# Designing a helical minibinder for a bacterial GRAM domain

A tyrosine in a loop is the landmark of this site, offering both an aromatic ring to lean against and a hydroxyl for hydrogen bonding. It belongs to our target, a GRAM domain-containing protein from Bacillales. All structures and outcomes here come from computation, and no affinity has been measured.

Target sequence: MVVSLEVGENFLVEKTPANLFKGLEAVGGHLTITDKRLIFKAHKLNIQGGTTEILFSDIASIDKASTLKIIPNRMIVKMKDGKEYKFVVYKRDKLVQLITDQLQ

Starting binder, 83 residues: NKKNKRIIRILRRMLRILRNALIRVWKKLKKKEKKEAKKKKKKGKKPTKKEEEEEMALMEIILKLFQAISKLTILIKKLKDQQ

This is the structural model for those sequences.
């Protein structure tokens, strides 16, 4: 499961472990952050349905949330079209800052 | 039905166990991060490769606990919907 970069695109974070929530289902995988996009690749076999790509140009905002009100590990990527992607990640504040720095 | 209600009770007990485990592993991870931040501030020491691997291993456990909790939550919902 290799991410192919575009010309001029650079990795910021490679293959950090993450969950992406699809409704109630916590899908395990890895999140890669470049200077242009987020790429989530699920561990599961269906690779075509297991890749989620989010362009920074489509993001309206990034919100933070906590699990059980004490674990500050969730980031919510809110899209300009109203769609939301809910992630559980390690070092959540660092990742939110990295993404926020790219949203211009 | 009564069989589903008994199964749901068992699954809810398992959920409580998993949530408690999640909090315990999270606290262990935060304790390690706090120690490392203190060392960095006072001595300028960065985490070793082994320390980073241990933190990542704890995070992987946390992610798997989320996945298990999610699966149990979905199963409970399915059983409740089978009226």
């Amino acid at each position: 499961m290799v991410v192919s970069l575009e010309v001029g695109e650079n990795f910021l974070v490679e293959k950090t472990p993450a969950n992406l929530f699809k409704g109630l289902e916590a899908v395990g995988g890895h999140l890669t952050i470049t200077d242009k996009r987020l790429i989530f690749k699920a561990h599961k076999l269906n690779i075509q349905g297991g890749t989620t790509e989010i362009l920074f140009s489509d993001i309206a905002s990034i919100d933070k949330a906590s699990t059980l009100k004490i674990i500050p590990n969730r980031m919510i990527v809110k899209m300009k079209d109203g769609k939301e992607y809910k992630f559980v990640v390690y070092k959540r504040d660092k990742l939110v800052q990295l993404i926020t720095d790219q949203l211009q | 039905n009564k069989k589903n209600k008994r199964i749901i009770r068992i699954l809810r007990r398992m959920l409580r166990i998993l949530r408690n485990a999640l909090i315990r592993v999270w606290k262990k991870l935060k304790k390690k991060e706090k120690k490392e931040a203190k060392k960095k501030k006072k001595k300028g020491k960065k985490p070793t490769k082994k320390e980073e691997e241990e933190e990542m291993a704890l995070m992987e456990i946390i992610l798997k606990l989320f996945q298990a909790i999610s699966k149990l939550t979905i199963l409970i919902k399915k059983l409740k919907d089978q009226q």

The binder presents two helices. Helix 1 runs along the target's Leu68, Ile70, Ile71 and Pro72 toward that tyrosine, Tyr90. Helix 2 crosses from Tyr90 over strand residues Pro17, Asn19 and Val88 to Leu24 and Glu25. Each candidate carries mutations in the binder and is compared with the baseline, the best design so far.

## 1. Position 63

With valine in place of Leu63, computed binding goes up. This helix 2 residue keeps its contacts with the target's Pro17, Ala18 and Asn19 but trades Val88 for Gly28. The shorter side chain may let the helix settle differently: binder Glu55 swaps its hydrogen bond to Tyr90 for a salt bridge with Lys91, and binder Glu60 gains a hydrogen bond to His30. Val63 joins the baseline.

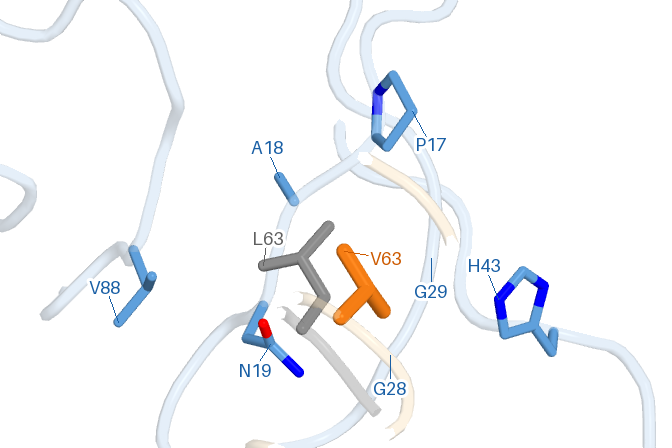
Valine in place of Leu63 near Pro17, Ala18, Asn19, Gly28 and Val88, with the old side chain gray, the new one orange and target residues blue. Here and below, any dashes link polar atoms that lie close in one sampled model; the discussion ignores those that don't recur across predictions.

## 2. Position 56

Leucine in place of Met56 leaves computed binding about the same. Both side chains rest against the target's Pro17, so either nonpolar group seems adequate. The baseline keeps methionine.

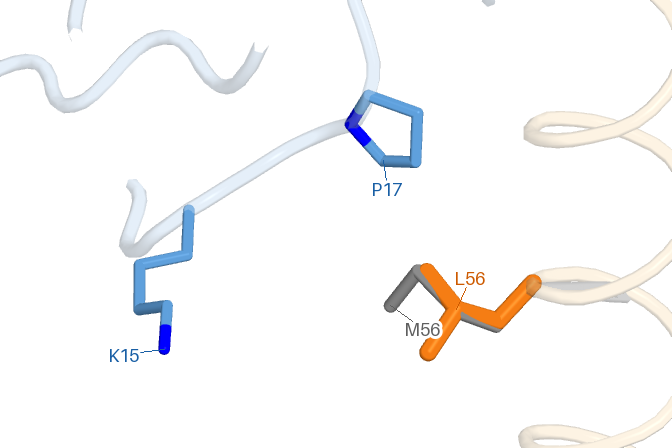
Leucine in place of Met56, with target Lys15 and Pro17.

## 3. Position 33

Aspartate in place of Glu33 has no clear predicted effect. The shorter acid on helix 1 still hydrogen-bonds to the target's Tyr90 and also lies against it, which may explain the tolerance. Glu33 stays.

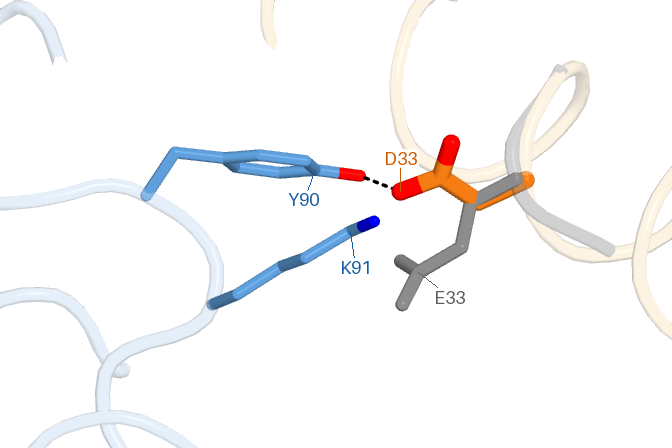
Aspartate in place of Glu33, with target Tyr90 and Lys91.

## 4. Positions 60 and 62

Phenylalanine in place of Glu60, with glutamate in place of Ile62, makes a far poorer predicted binder. Position 60 gives up the target's Pro17 and its hydrogen bond to His30, meeting His43 instead. Glu62 only grazes Asn73 and Tyr90, and binder Glu33 loses its bond to Tyr90. Lost hydrogen bonds or a charge without a partner could be responsible. Neither mutation is kept.

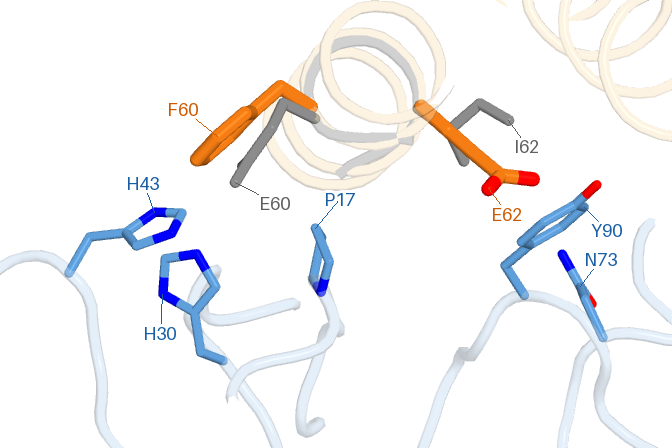
Phenylalanine in place of Glu60 and glutamate in place of Ile62, with target Pro17, His30, His43, Asn73 and Tyr90.

## 5. Positions 23 and 55

Given valine in place of Ile23 and leucine in place of Glu55, the binder is predicted to bind much more weakly. Val23 still reaches the target's Ile70 but no longer Leu68. Leu55 cannot form the salt bridge with Lys91 and finds no lasting partner. Either loss could matter, and both mutations are dropped.

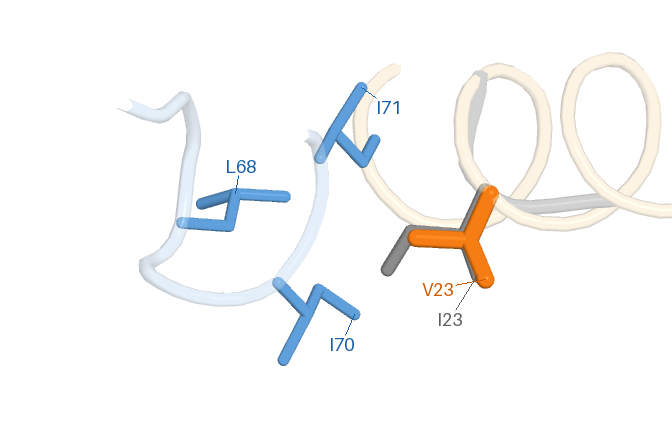
Valine in place of Ile23, with target Leu68, Ile70 and Ile71.

## 6. Positions 29 and 30

The predicted effect is negative for phenylalanine in place of Leu29 together with methionine in place of Lys30. Phe29 still meets the target's Tyr90, but the backbone hydrogen bond between them disappears, as does the bond from binder Glu33. Met30 makes no sustained contact. Binder residues 62 and 63 now touch Tyr90, apparently without compensating. The baseline stands.

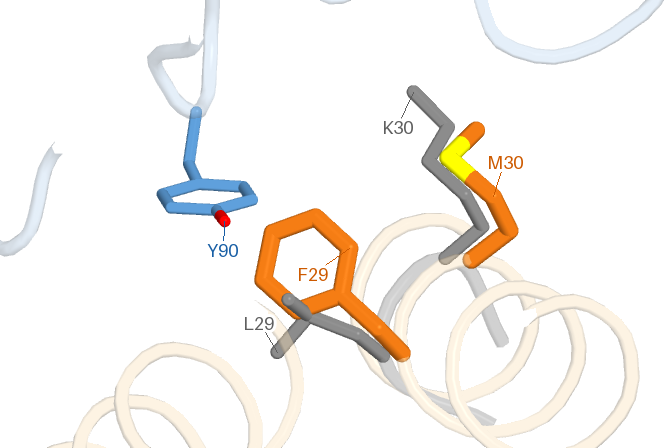
Phenylalanine in place of Leu29 and methionine in place of Lys30, with target Tyr90.

## 7. Position 67

Aspartate in place of Gln67 makes the design less likely to bind, by the model. Glutamine lies against the target's Gly28. Aspartate hydrogen-bonds to that residue's backbone but brings a negative charge close to Glu25. Repulsion plausibly outweighs both this bond and a new salt bridge from binder Lys71 to Glu25. Gln67 remains.

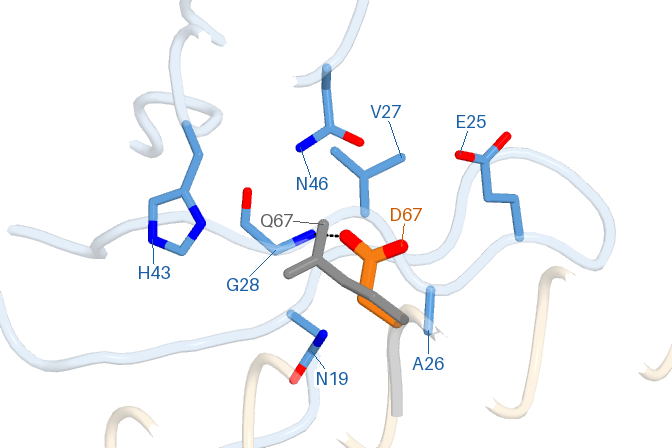
Aspartate in place of Gln67, with target Asn19, Glu25, Ala26 and Gly28.

## 8. Positions 23 and 33

Computed binding goes down with tyrosine in place of Ile23 and valine in place of Glu33. Like valine before it, Tyr23 keeps the target's Ile70 and loses Leu68. Val33 touches Tyr90 and Lys91 but has no side-chain group for hydrogen bonding. The blame cannot be divided between them, and neither is retained.

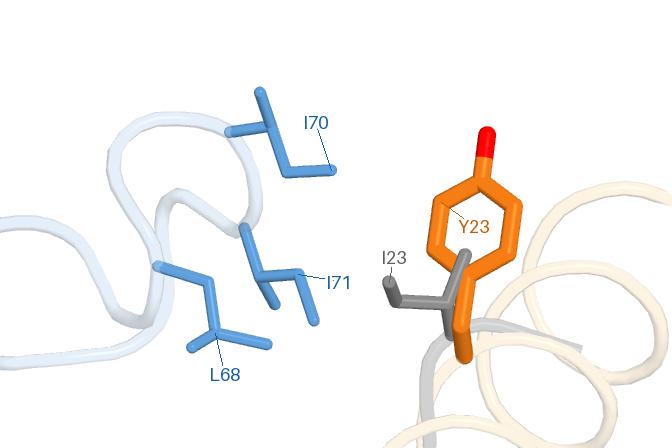
Tyrosine in place of Ile23, with target Leu68, Ile70 and Ile71.

## 9. Position 26

Glycine in place of Trp26 gives a better predicted binder. Tryptophan covers the target's Ile71, Pro72 and Tyr90, whereas glycine only brushes Ile71. The contacts of helix 1 rearrange: Lys27 reaches Ile70, Lys30 reaches Pro72, and Glu36 forms a salt bridge with Lys91, while Arg19, Leu22 and Ile23 each lose a nonpolar partner.

Glycine usually destabilizes helices, and these exchanges do not fully explain the gain. Perhaps the bulky ring hinders a better fit. Gly26 is carried forward.

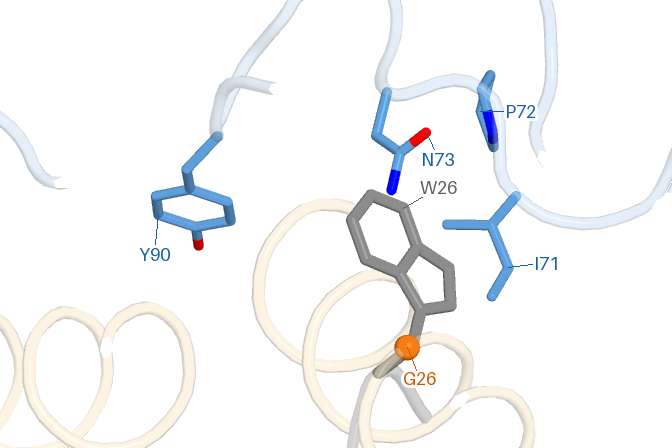
Glycine in place of Trp26, with target Ile71, Pro72, Asn73 and Tyr90.

## 10. Position 63

With leucine in place of Val63, restoring the original residue, the design is predicted to bind more weakly. Leucine again touches the target's Val88 rather than Gly28, and helix 1 loses contacts with Pro72, Tyr90 and Lys91, though it gains others at Leu68 and Ile70. The model thus prefers valine with either residue at position 26, suggesting that the smaller side chain fits better. Val63 stays.

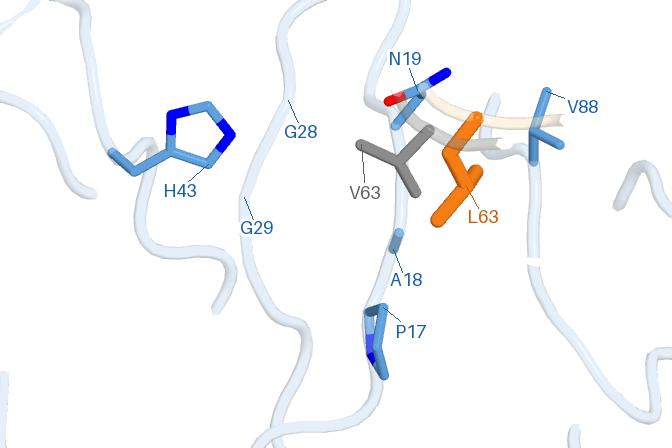
Leucine in place of Val63, with target Pro17, Ala18, Asn19, Gly28 and Val88.

## 11. Position 59

Phenylalanine in place of Met59 lowers computed binding. Both residues contact the target's Pro17, Val88, Val89 and Tyr90. Elsewhere, however, binder Leu29 loses Tyr90, Glu33 loses Lys91, and Glu60 loses its bond to His30. A rigid ring may displace neighbours where flexible methionine adapts. The baseline keeps Met59.

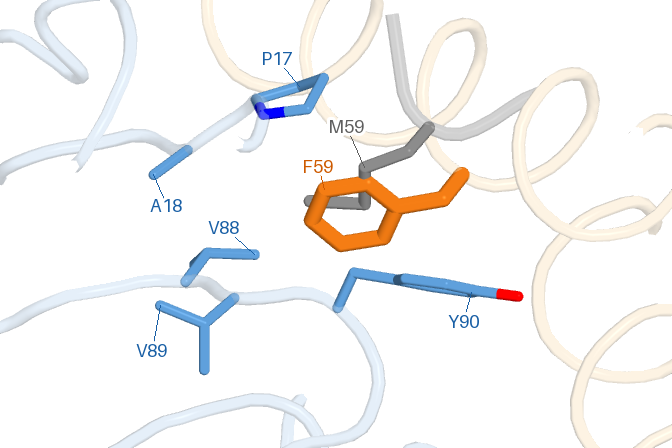
Phenylalanine in place of Met59, with target Pro17, Val88, Val89 and Tyr90.

## 12. Positions 62 and 66

Combining phenylalanine in place of Ile62 with aspartate in place of Phe66 makes the design more likely to bind, by the model. Isoleucine hardly reaches the target, but Phe62 nestles against Thr67, Ile71, Asn73 and Val88. Asp66 gives up Thr67 and Val88, keeps Phe21 and hydrogen-bonds to Asn19. Binder residues 19, 22 and 23 also regain contact with the loop at Leu68 and Ile70.

In effect, the aromatic ring moves one helical turn, perhaps to a better seat. The credit belongs to the pair, and both enter the baseline.

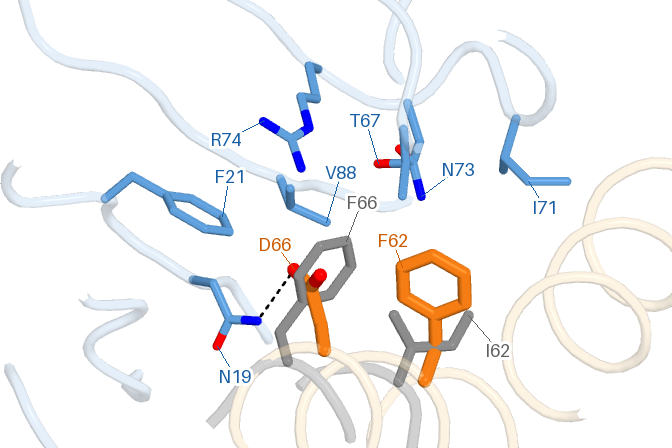
Phenylalanine in place of Ile62 and aspartate in place of Phe66, with target Asn19, Phe21, Thr67, Ile71, Asn73 and Val88.

## 13. Position 67

Arginine in place of Gln67 is predicted to bind about equally well. It preserves the hydrogen bond to the target's Asn19 and the contact with Ala26, adding Gly28. Taken with the aspartate result, this suggests that long polar side chains suit the position better than a short acid. Gln67 is retained.

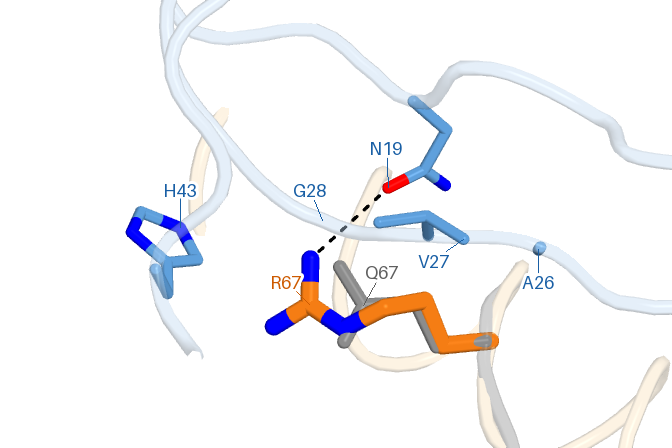
Arginine in place of Gln67, with target Asn19, Ala26 and Gly28.

## 14. Position 66

Computed binding holds steady with tyrosine in place of Asp66. Tyrosine hydrogen-bonds to the target's Arg74 instead of Asn19 and spreads over Asn19, Phe21, Ala26, Thr67 and Val88. Meanwhile binder Phe62 loses Thr67 and Asn73, so the rings may compete for space. Aspartate appears not to be essential, but it stays.

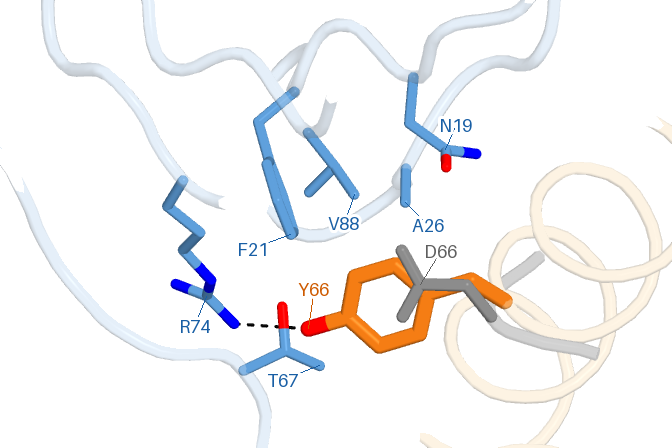
Tyrosine in place of Asp66, with target Asn19, Phe21, Ala26, Thr67, Arg74 and Val88.

## 15. Positions 32 and 59

Methionine in place of Lys32, alongside isoleucine in place of Met59, has a negative predicted effect. Position 32 only skims the target's Tyr90 in either form. Ile59 keeps Pro17 and Tyr90 but loses Val88 and Val89. Its shorter reach is the likelier cause, although it is not tested alone. Both mutations are set aside.

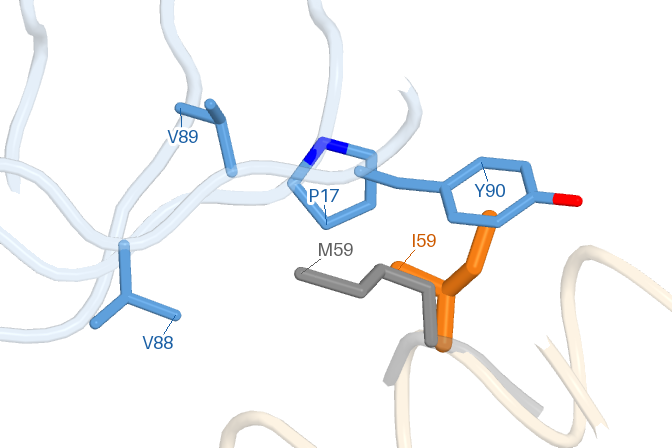
Isoleucine in place of Met59, with target Pro17, Val88, Val89 and Tyr90.

## 16. Positions 55 and 74

With aspartate in place of Glu55 and valine in place of Ile74, the prediction is essentially unchanged. Asp55 touches the target's Tyr90 without the former hydrogen bond, and Val74 keeps Leu24 but loses Glu25. Binder Glu36 also loses its salt bridge with Lys91. New contacts from binder Gln67 and Ser70 may offset these losses. Neither mutation is adopted.

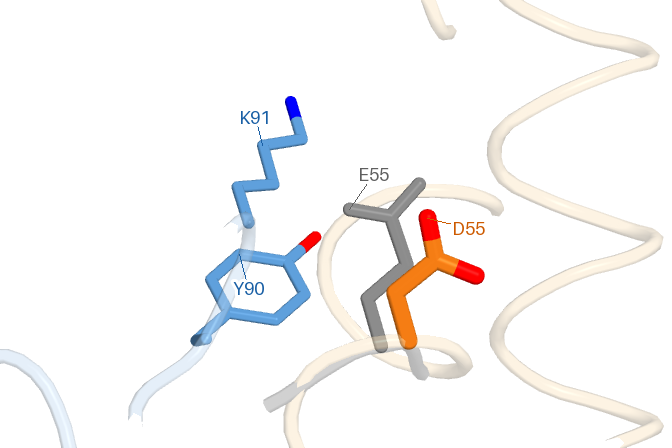
Aspartate in place of Glu55, with target Tyr90 and Lys91.

## What the target wants

The best design is candidate 12, which carries Gly26, Phe62, Val63 and Asp66. It is a far better predicted binder than the start, and the model is confident in its interface.

Final binder: NKKNKRIIRILRRMLRILRNALIRVGKKLKKKEKKEAKKKKKKGKKPTKKEEEEEMALMEIFVKLDQAISKLTILIKKLKDQQ

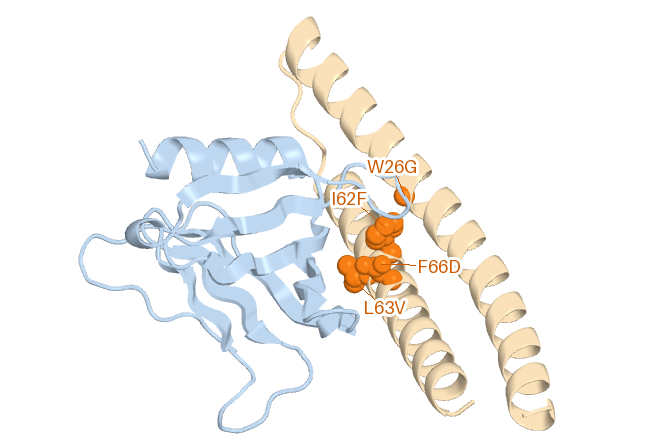
The final complex, with the target pale blue, the binder pale orange and side chains that differ from the start as orange spheres.

On helix 2, the predictions favor flexible methionine at 59, spanning the target's Pro17 and Val88 to Tyr90, and compact valine at 63, beside Ala18 and Asn19. They favor an aromatic ring at 62, against Thr67, Ile71, Asn73 and Val88, with aspartate or tyrosine at 66. Position 56 accepts methionine or leucine, and 67 accepts glutamine or arginine. Hydrogen bonds from Glu60 to His30 and from Ser70 to the target's backbone complete this face.

On helix 1, the model prefers glycine to tryptophan at 26, while Leu22 and Ile23 supply nonpolar contact with the Leu68 loop. Around the target's Tyr90 and Lys91, the favored design keeps Leu29 and acids at 33, 36 and 55.

The predictions argue against leucine at 63, phenylalanine at 59 and aspartate at 67, near the target's Glu25. Replacing the acids at 33, 55 or 60 with nonpolar residues also looks unfavorable, though that evidence comes only from paired mutations.